Q: What surface of the target, the N-terminal domain of an ATP synthase F1 delta/epsilon subunit, does this nanobody cover? Both chains are numbered sequentially.

Target: MQDISVTIYGLESVLYKGNVNAITSINEKGKFDILPLHSNFISIVKDYLTLQLKDGSEKKFKLIQGVLKFTDNEASIFLGLEGLKE

Starting nanobody: DVQLVESGGGLVQPGGSLRLSCAASGRTSSIKISGWFRQAPGKEREFVVAILPRNATVDAVSLEGRFTISRDNAKNTVYLQINSLRPEDTAVYYCASSRSDVLDDDGDEEEFDYWGQGTLVTVSS

Predicted complex (target, then binder):
């Protein structure tokens, strides 16, 4: 079973790297999930990003807003200046 | 190099709250990521929460948001606020820190360069 390669970018540097089984977040249409081998897409992400790790545990990354690009089983999340909670 | 010392552990009642402190000394400017782990009796040490550059935070979903990390850079101190304590939260809590500014989950505990000796939290049953 393939997993998803995740990289979360802050303004000036990478903040997080990991390989996960699933990603959950929220966009303007509501909650959505990304599983391995999902088709390519780009979406806004809001509030949080939940990462299901290979061992079954889950971590929640808190954020205000960002852009997620999913291509070739790789998720890149760009938070920019106002992407993180203060 | 860097030394981490936890404090604030003790005996608490279910439903109570506790604040743990982690004081860092030495070459503290090299610390980029700080976090908390815990080890319950008979279990493997597990991730609780971390604070990354620019105060980004990551927490374990299973803990239902009851654990909050914060830091005071002027005091070189990181805090863990634990609310709504349950008997299952009984564990030794460890402060850890890393010189890397990227949290790499494939490395898990190996990503953390410095570890405290731990402080015991006991929640009565």
């Amino acid at each position: 079973m393939q997993d998803i390669s995740v990289t979360i970018y802050g303004l000036e540097s990478v903040l997080y790297k990991g390989n996960v089984n699933a990603i959950t977040s929220i966009n303007e249409k509501g909650k959505f999930d990304i599983l391995p081998l999902h088709s390519n897409f780009i979406s806004i992400v809001k509030d949080y990003l939940t990462l299901q790790l290979k061992d079954g545990s889950e971590k929640k990354f808190k954020l205000i807003q960002g852009v997620l690009k999913f291509t070739d089983n790789e998720a890149s999340i760009f938070l920019g200046l106002e992407g993180l909670k203060e | 190099d860097v030394q981490l010392v936890e404090s604030g552990g003790g005996l608490v009642q279910p439903g109570g709250s506790l604040r743990l402190s982690c004081a860092a000394s030495g070459r503290t400017s090299s610390i980029k990521i700080s976090g908390w782990f815990r080890q319950a009796p008979g279990k493997e040490r597990e991730f609780v929460v971390a604070i990354l550059p620019r105060n980004a935070t990551v927490d374990a979903v299973s803990l239902e948001g009851r654990f909050t990390i914060s830091r005071d850079n002027a005091k070189n101190t990181v805090y863990l606020q634990i609310n709504s304590l349950r008997p299952e939260d009984t564990a030794v809590y460890y402060c850890a820190s890393s010189r890397s500014d990227v949290l790499d989950d494939d490395g898990d505990e190996e990503e953390f360069d410095y570890w405290g000796q731990g402080t015991l939290v006991t929640v009565s049953s």

A: It covers strand edges rich in lysines and hydrophobic residues. The binder's CDR2 and adjoining framework pair backbones with the target's E58, K60 and K62, while CDR3 pairs with L15 and K17. Every structure and binding effect here is computed, not measured.

Q: Is the binder predicted to be worse after D59L, V102H and D106L?

A: Yes, far worse. Its D59 hydrogen-bonds to target K60 through the backbone, V102 rests against V14, Y16 and K17, and D106 hydrogen-bonds to N19. The variant has no reliable pose, so no single mutation can be blamed.

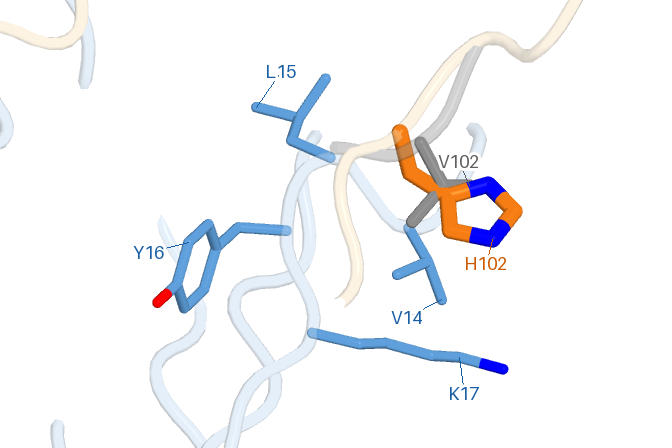
V102H overlaid on the earlier pose near target V14 to K17, with the old side chain gray, the new one orange and target residues blue. Here and below, any dashes link polar atoms that lie close in one sampled model; the discussion ignores those that don't recur across predictions.

Q: R54I, V102D and D105L: keep or toss?

A: Toss; predicted binding falls sharply, with no dependable pose. Binder R54 ordinarily touches target L11, while D105 hydrogen-bonds to Y16 and forms a salt bridge with K59. Removing that acid, or putting one at 102 beside hydrophobic V14, could be costly.

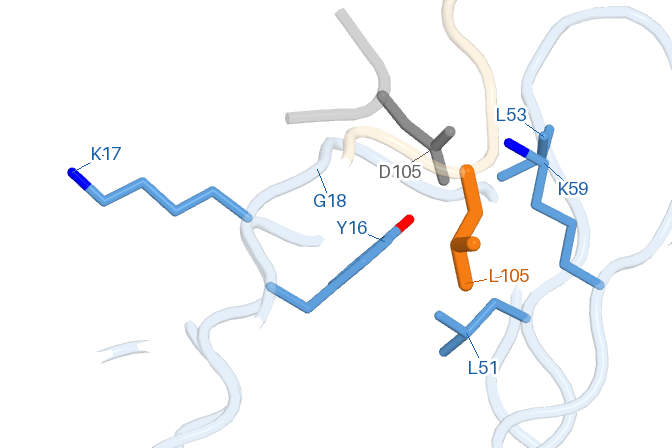
D105L overlaid on the earlier pose near target Y16, L53 and K59.

Q: With D59E, D101P and D108P, should it bind more or less tightly?

A: More tightly, in the prediction, so all three carry forward. Binder E59 keeps the backbone bond and adds salt bridges to target K60 and K62, plausibly through its longer reach. In CDR3, position 101 still only grazes the target and 108 has no lasting contact, while D106 gains contact with G18. The prolines may stiffen the loop, but no mutation's share is isolated.

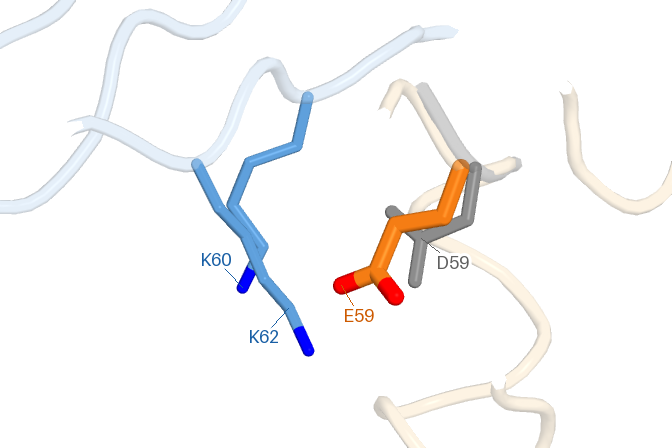
D59E beside target K60 and K62.

Q: Does A56L make it worse than the best design so far?

A: No, it is predicted to bind better, and the mutation stays. The small CDR2 alanine touches target L84, whereas leucine reaches L15, F61 and L79, probably burying more hydrophobic surface. Binder R54 now meets L84.

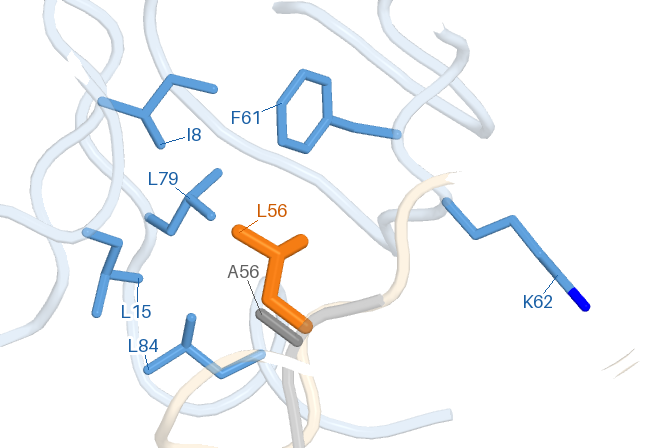
A56L among target L15, F61, L79 and L84.

Q: Keep or toss R54L?

A: Either; predicted binding is about the same, so arginine stays. It lies against target L11 and L84, and leucine against G10 and L84, suggesting that the charge matters little.

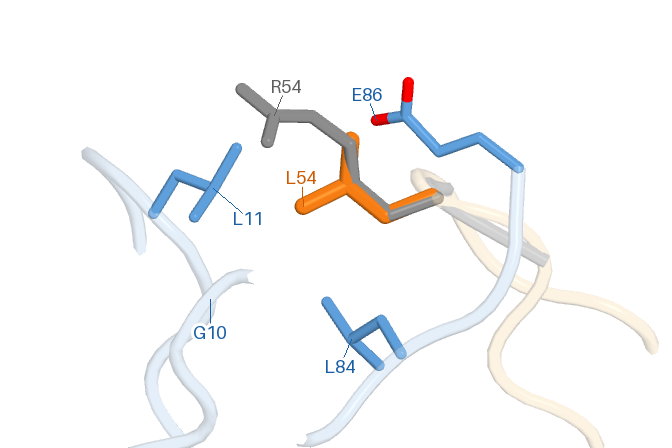
R54L near target G10, L11 and L84.

Q: Does the D106G variant hold on more or less tightly?

A: About equally, as modelled, and it is not adopted. Glycine gives up the aspartate's contact with target G18 and its hydrogen bonds to N19, so these appear dispensable.

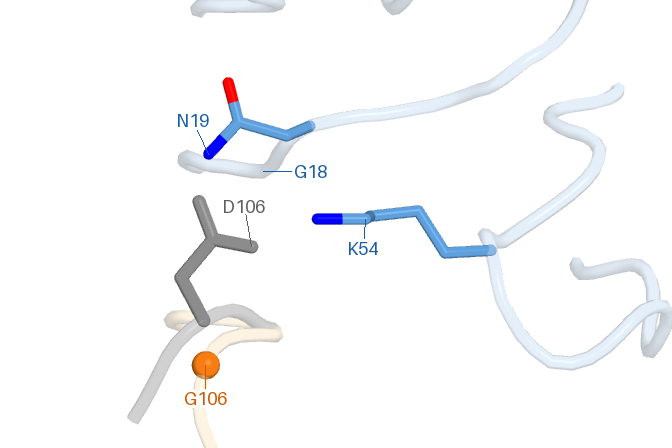
D106G near target G18 and N19.

Q: Is it a weaker binder after D105E?

A: No, the prediction is about level, and aspartate stays. Glutamate preserves the bonds to target Y16 and K17, the contact with L53 and the salt bridge to K59. Either acid seems to fit.

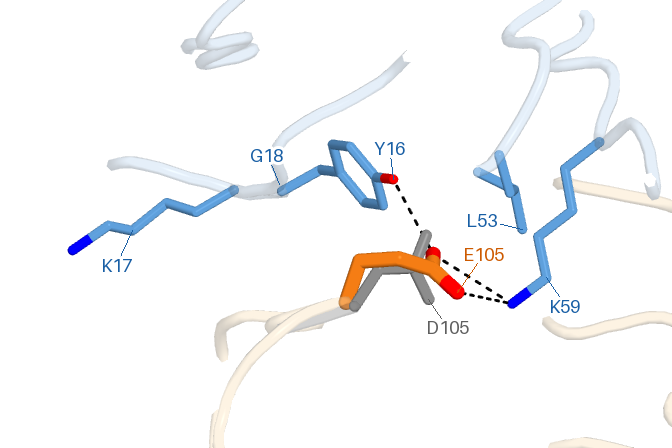
D105E beside target Y16, K17, L53 and K59.

Q: R54H, L103A, D104F and D105E: keep or toss?

A: Toss; computed binding is far worse. Binder H54 only brushes target L11 and L15. A103 keeps its backbone bonds but loses Y16, and F104 settles against K17. E105 abandons its former partners for G18, while D106 lets go of N19. Since D105E alone is tolerated, the other mutations or the combination are likelier causes.

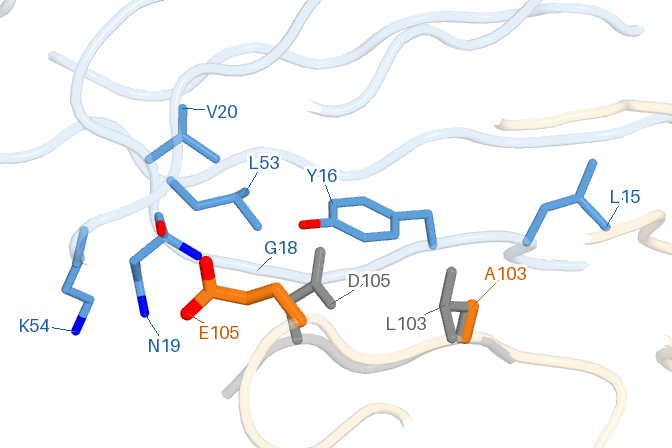
D105E and L103A near target L15, Y16, G18 and N19.

Q: Does L103Q alone tighten or loosen binding?

A: It greatly loosens predicted binding, leaving no trustworthy pose. This CDR3 leucine rests on target Y16 while its backbone pairs with L15 and K17. Glutamine could make the same backbone bonds, so the hydrophobic side chain probably helps seat the loop.

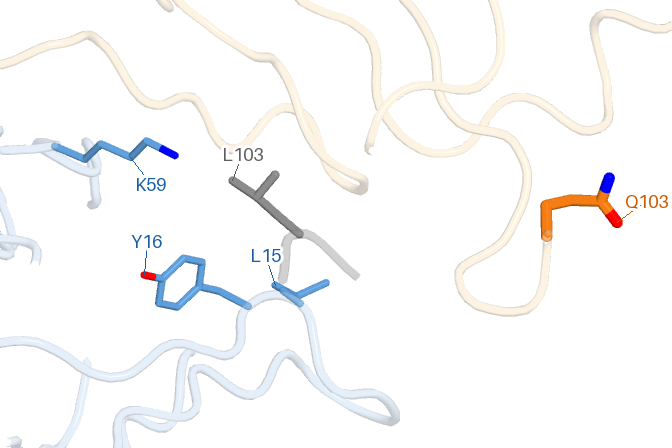
L103Q overlaid on the earlier pose near target L15, Y16 and K59.

Q: Is it worse with V58P, L103V, D104A and D106Y?

A: Yes, far worse by prediction, with no clear placement. Binder V58 normally sits against target K59 and F61, where proline could distort the paired strand. Valine shortens the side chain facing Y16, and the other mutations alter contacts with K17 and N19. Their effects cannot be separated.

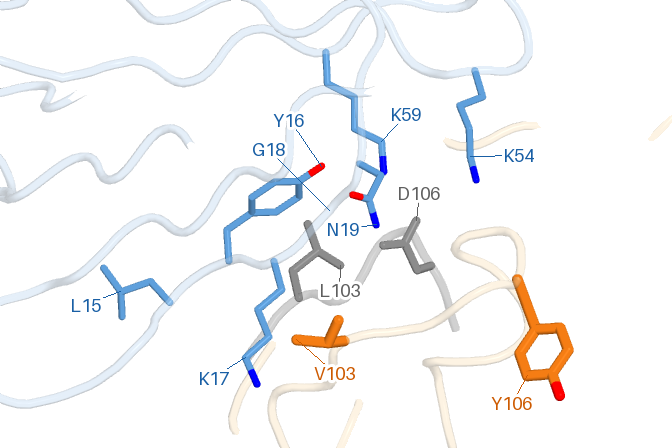
D106Y and L103V overlaid on the earlier pose near target L15 to N19.

Q: Keep or toss P101R?

A: Either; expected binding hardly moves, and proline stays. Both residues merely skim target V14 and L15, with arginine also brushing S13, and binder D105 loses contact with L53. Proline itself seems unnecessary here.

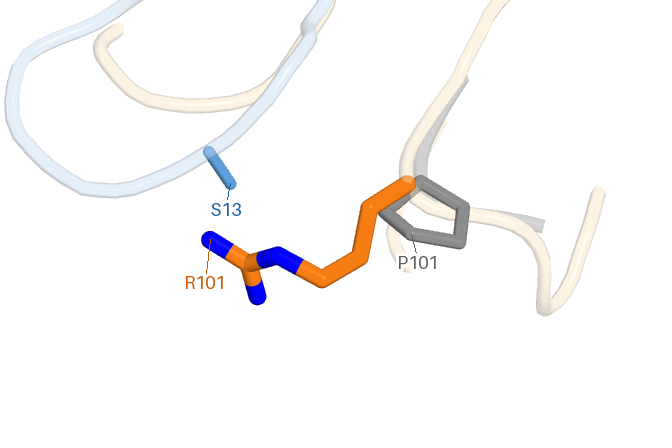
P101R near target S13.

Q: Do V102Q, D105E and E111Q make it bind more or less tightly?

A: About equally, in the model, so they are set aside. Binder Q102 adds target L15 to valine's contacts. E105 keeps the K17 backbone bond but trades L53 and K59 for G18 and N19. D106 loses those partners and approaches the like-charged target D55. Position 111 stays out of steady contact. Gains and losses may cancel.

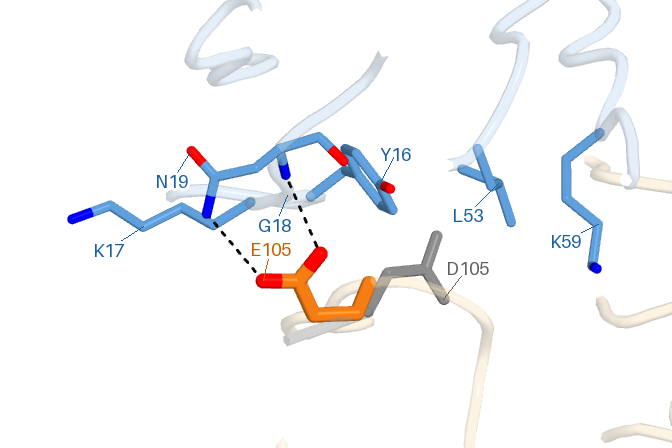
D105E among target Y16 to N19, L53 and K59.

Q: Is the binder worse after V58D, E59S, P101F and L103R?

A: Yes, predicted binding drops steeply, and the pose is uncertain. Charges replace the hydrophobic side chains facing target F61 and Y16, and the acid near K60 disappears. Position 101 has little contact to lose. Both paired edges may suffer.

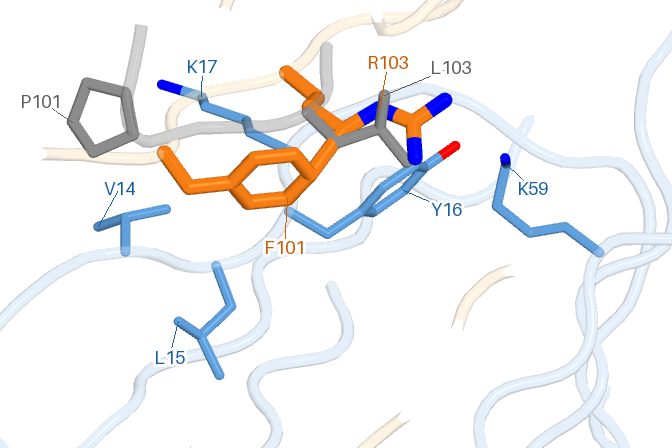
L103R and P101F near target V14 to K17 and K59.

Q: V58Y, E59N, D105M and D106Y: keep or toss?

A: Toss; the prediction is much worse, without a credible pose. Tyrosines could crowd target F61 and N19, and the binder sheds acids near K59 and K60, but the cause is unresolved.

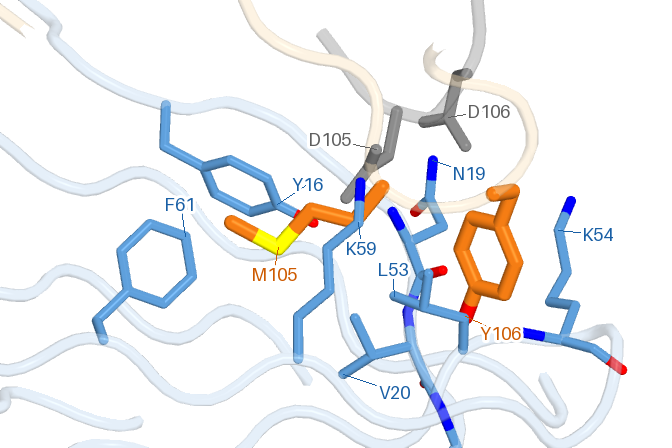
D105M and D106Y overlaid on the earlier pose near target Y16, N19 and K59.

Q: Is the D104W variant a tighter or looser binder?

A: Neither, by prediction, and aspartate stays. Tryptophan lies against target K17, which aspartate scarcely reaches. Meanwhile binder D106 loses G18 and its bond to the N19 backbone, and nears the like-charged target D3, perhaps offsetting any gain.

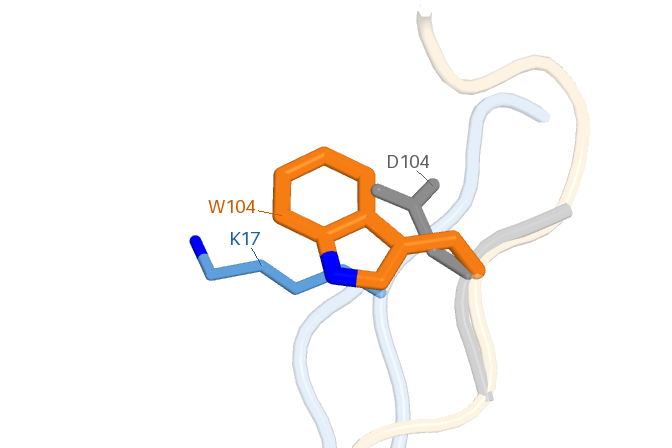
D104W beside target K17.

Q: Is it worse after R54L, V102Q, D105E and G107I?

A: No, it is predicted to bind better, and all four are kept. Binder L54 touches target G10 and L11, and Q102 narrows its contacts to V14 and L15. E105 again shifts toward G18 and N19, with D106 near D55. Where glycine makes no lasting contact, I107 rests against K59, though V58 loses that lysine and L103 loses Y16. The first three mutations appear in earlier neutral variants, so I107 covering the lysine's hydrocarbon stem is a plausible explanation, but it is never tested alone.

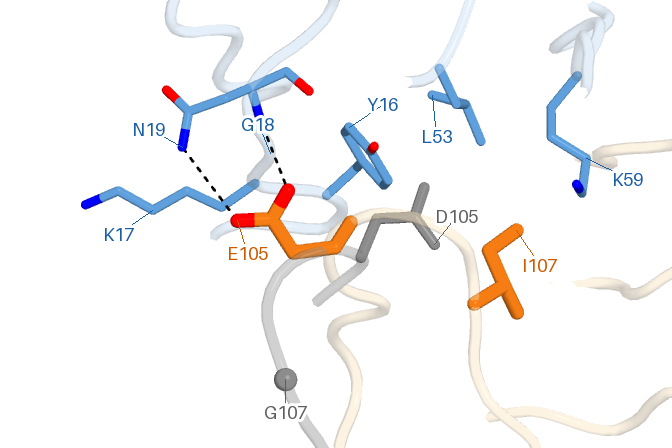
D105E and G107I near target Y16 to N19 and K59.

Q: Which design is best overall?

A: That one, carrying R54L, A56L, D59E, D101P, V102Q, D105E, G107I and D108P. Its modelled interface is confident, and it is predicted to bind far better than the start.

Final nanobody: DVQLVESGGGLVQPGGSLRLSCAASGRTSSIKISGWFRQAPGKEREFVVAILPLNLTVEAVSLEGRFTISRDNAKNTVYLQINSLRPEDTAVYYCASSRSPQLDEDIPEEEFDYWGQGTLVTVSS

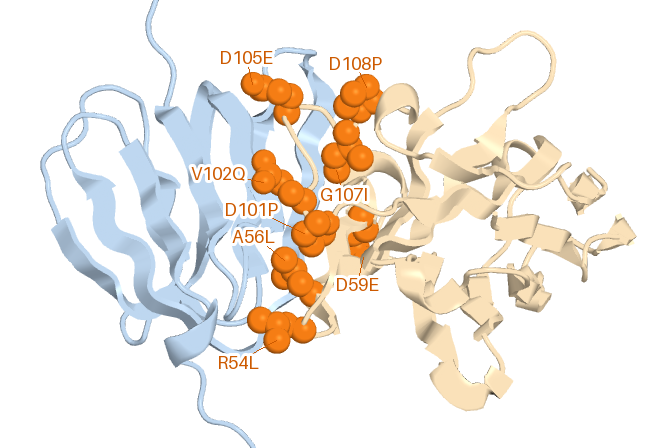
The final complex, with the target pale blue, the binder pale orange and the side chains that differ from the start as orange spheres.

Q: What does this target want from a binder?

A: The predictions favor backbone pairing along both edges: binder 57, 59 and 61 with target K62, K60 and E58, and binder 103 and 105 with L15 and K17. The clearest side-chain gain is leucine at 56, against target L15, F61 and L79. Leucine is also favored at 103, even though its Y16 contact is absent in the final design.

With less direct evidence, they favor valine at 58 against target F61, glutamate at 59 near K62, either acid at 105, and isoleucine at 107 against K59. Binder positions 54, 101, 104 and 106 each tolerate a very different side chain, without predicted gain.

Avoid glutamine at 103, and be wary of any other replacement there, of changing V58, or of removing the acids at 59 and 105. All of those variants are predicted to bind far worse, though only L103Q is tested on its own.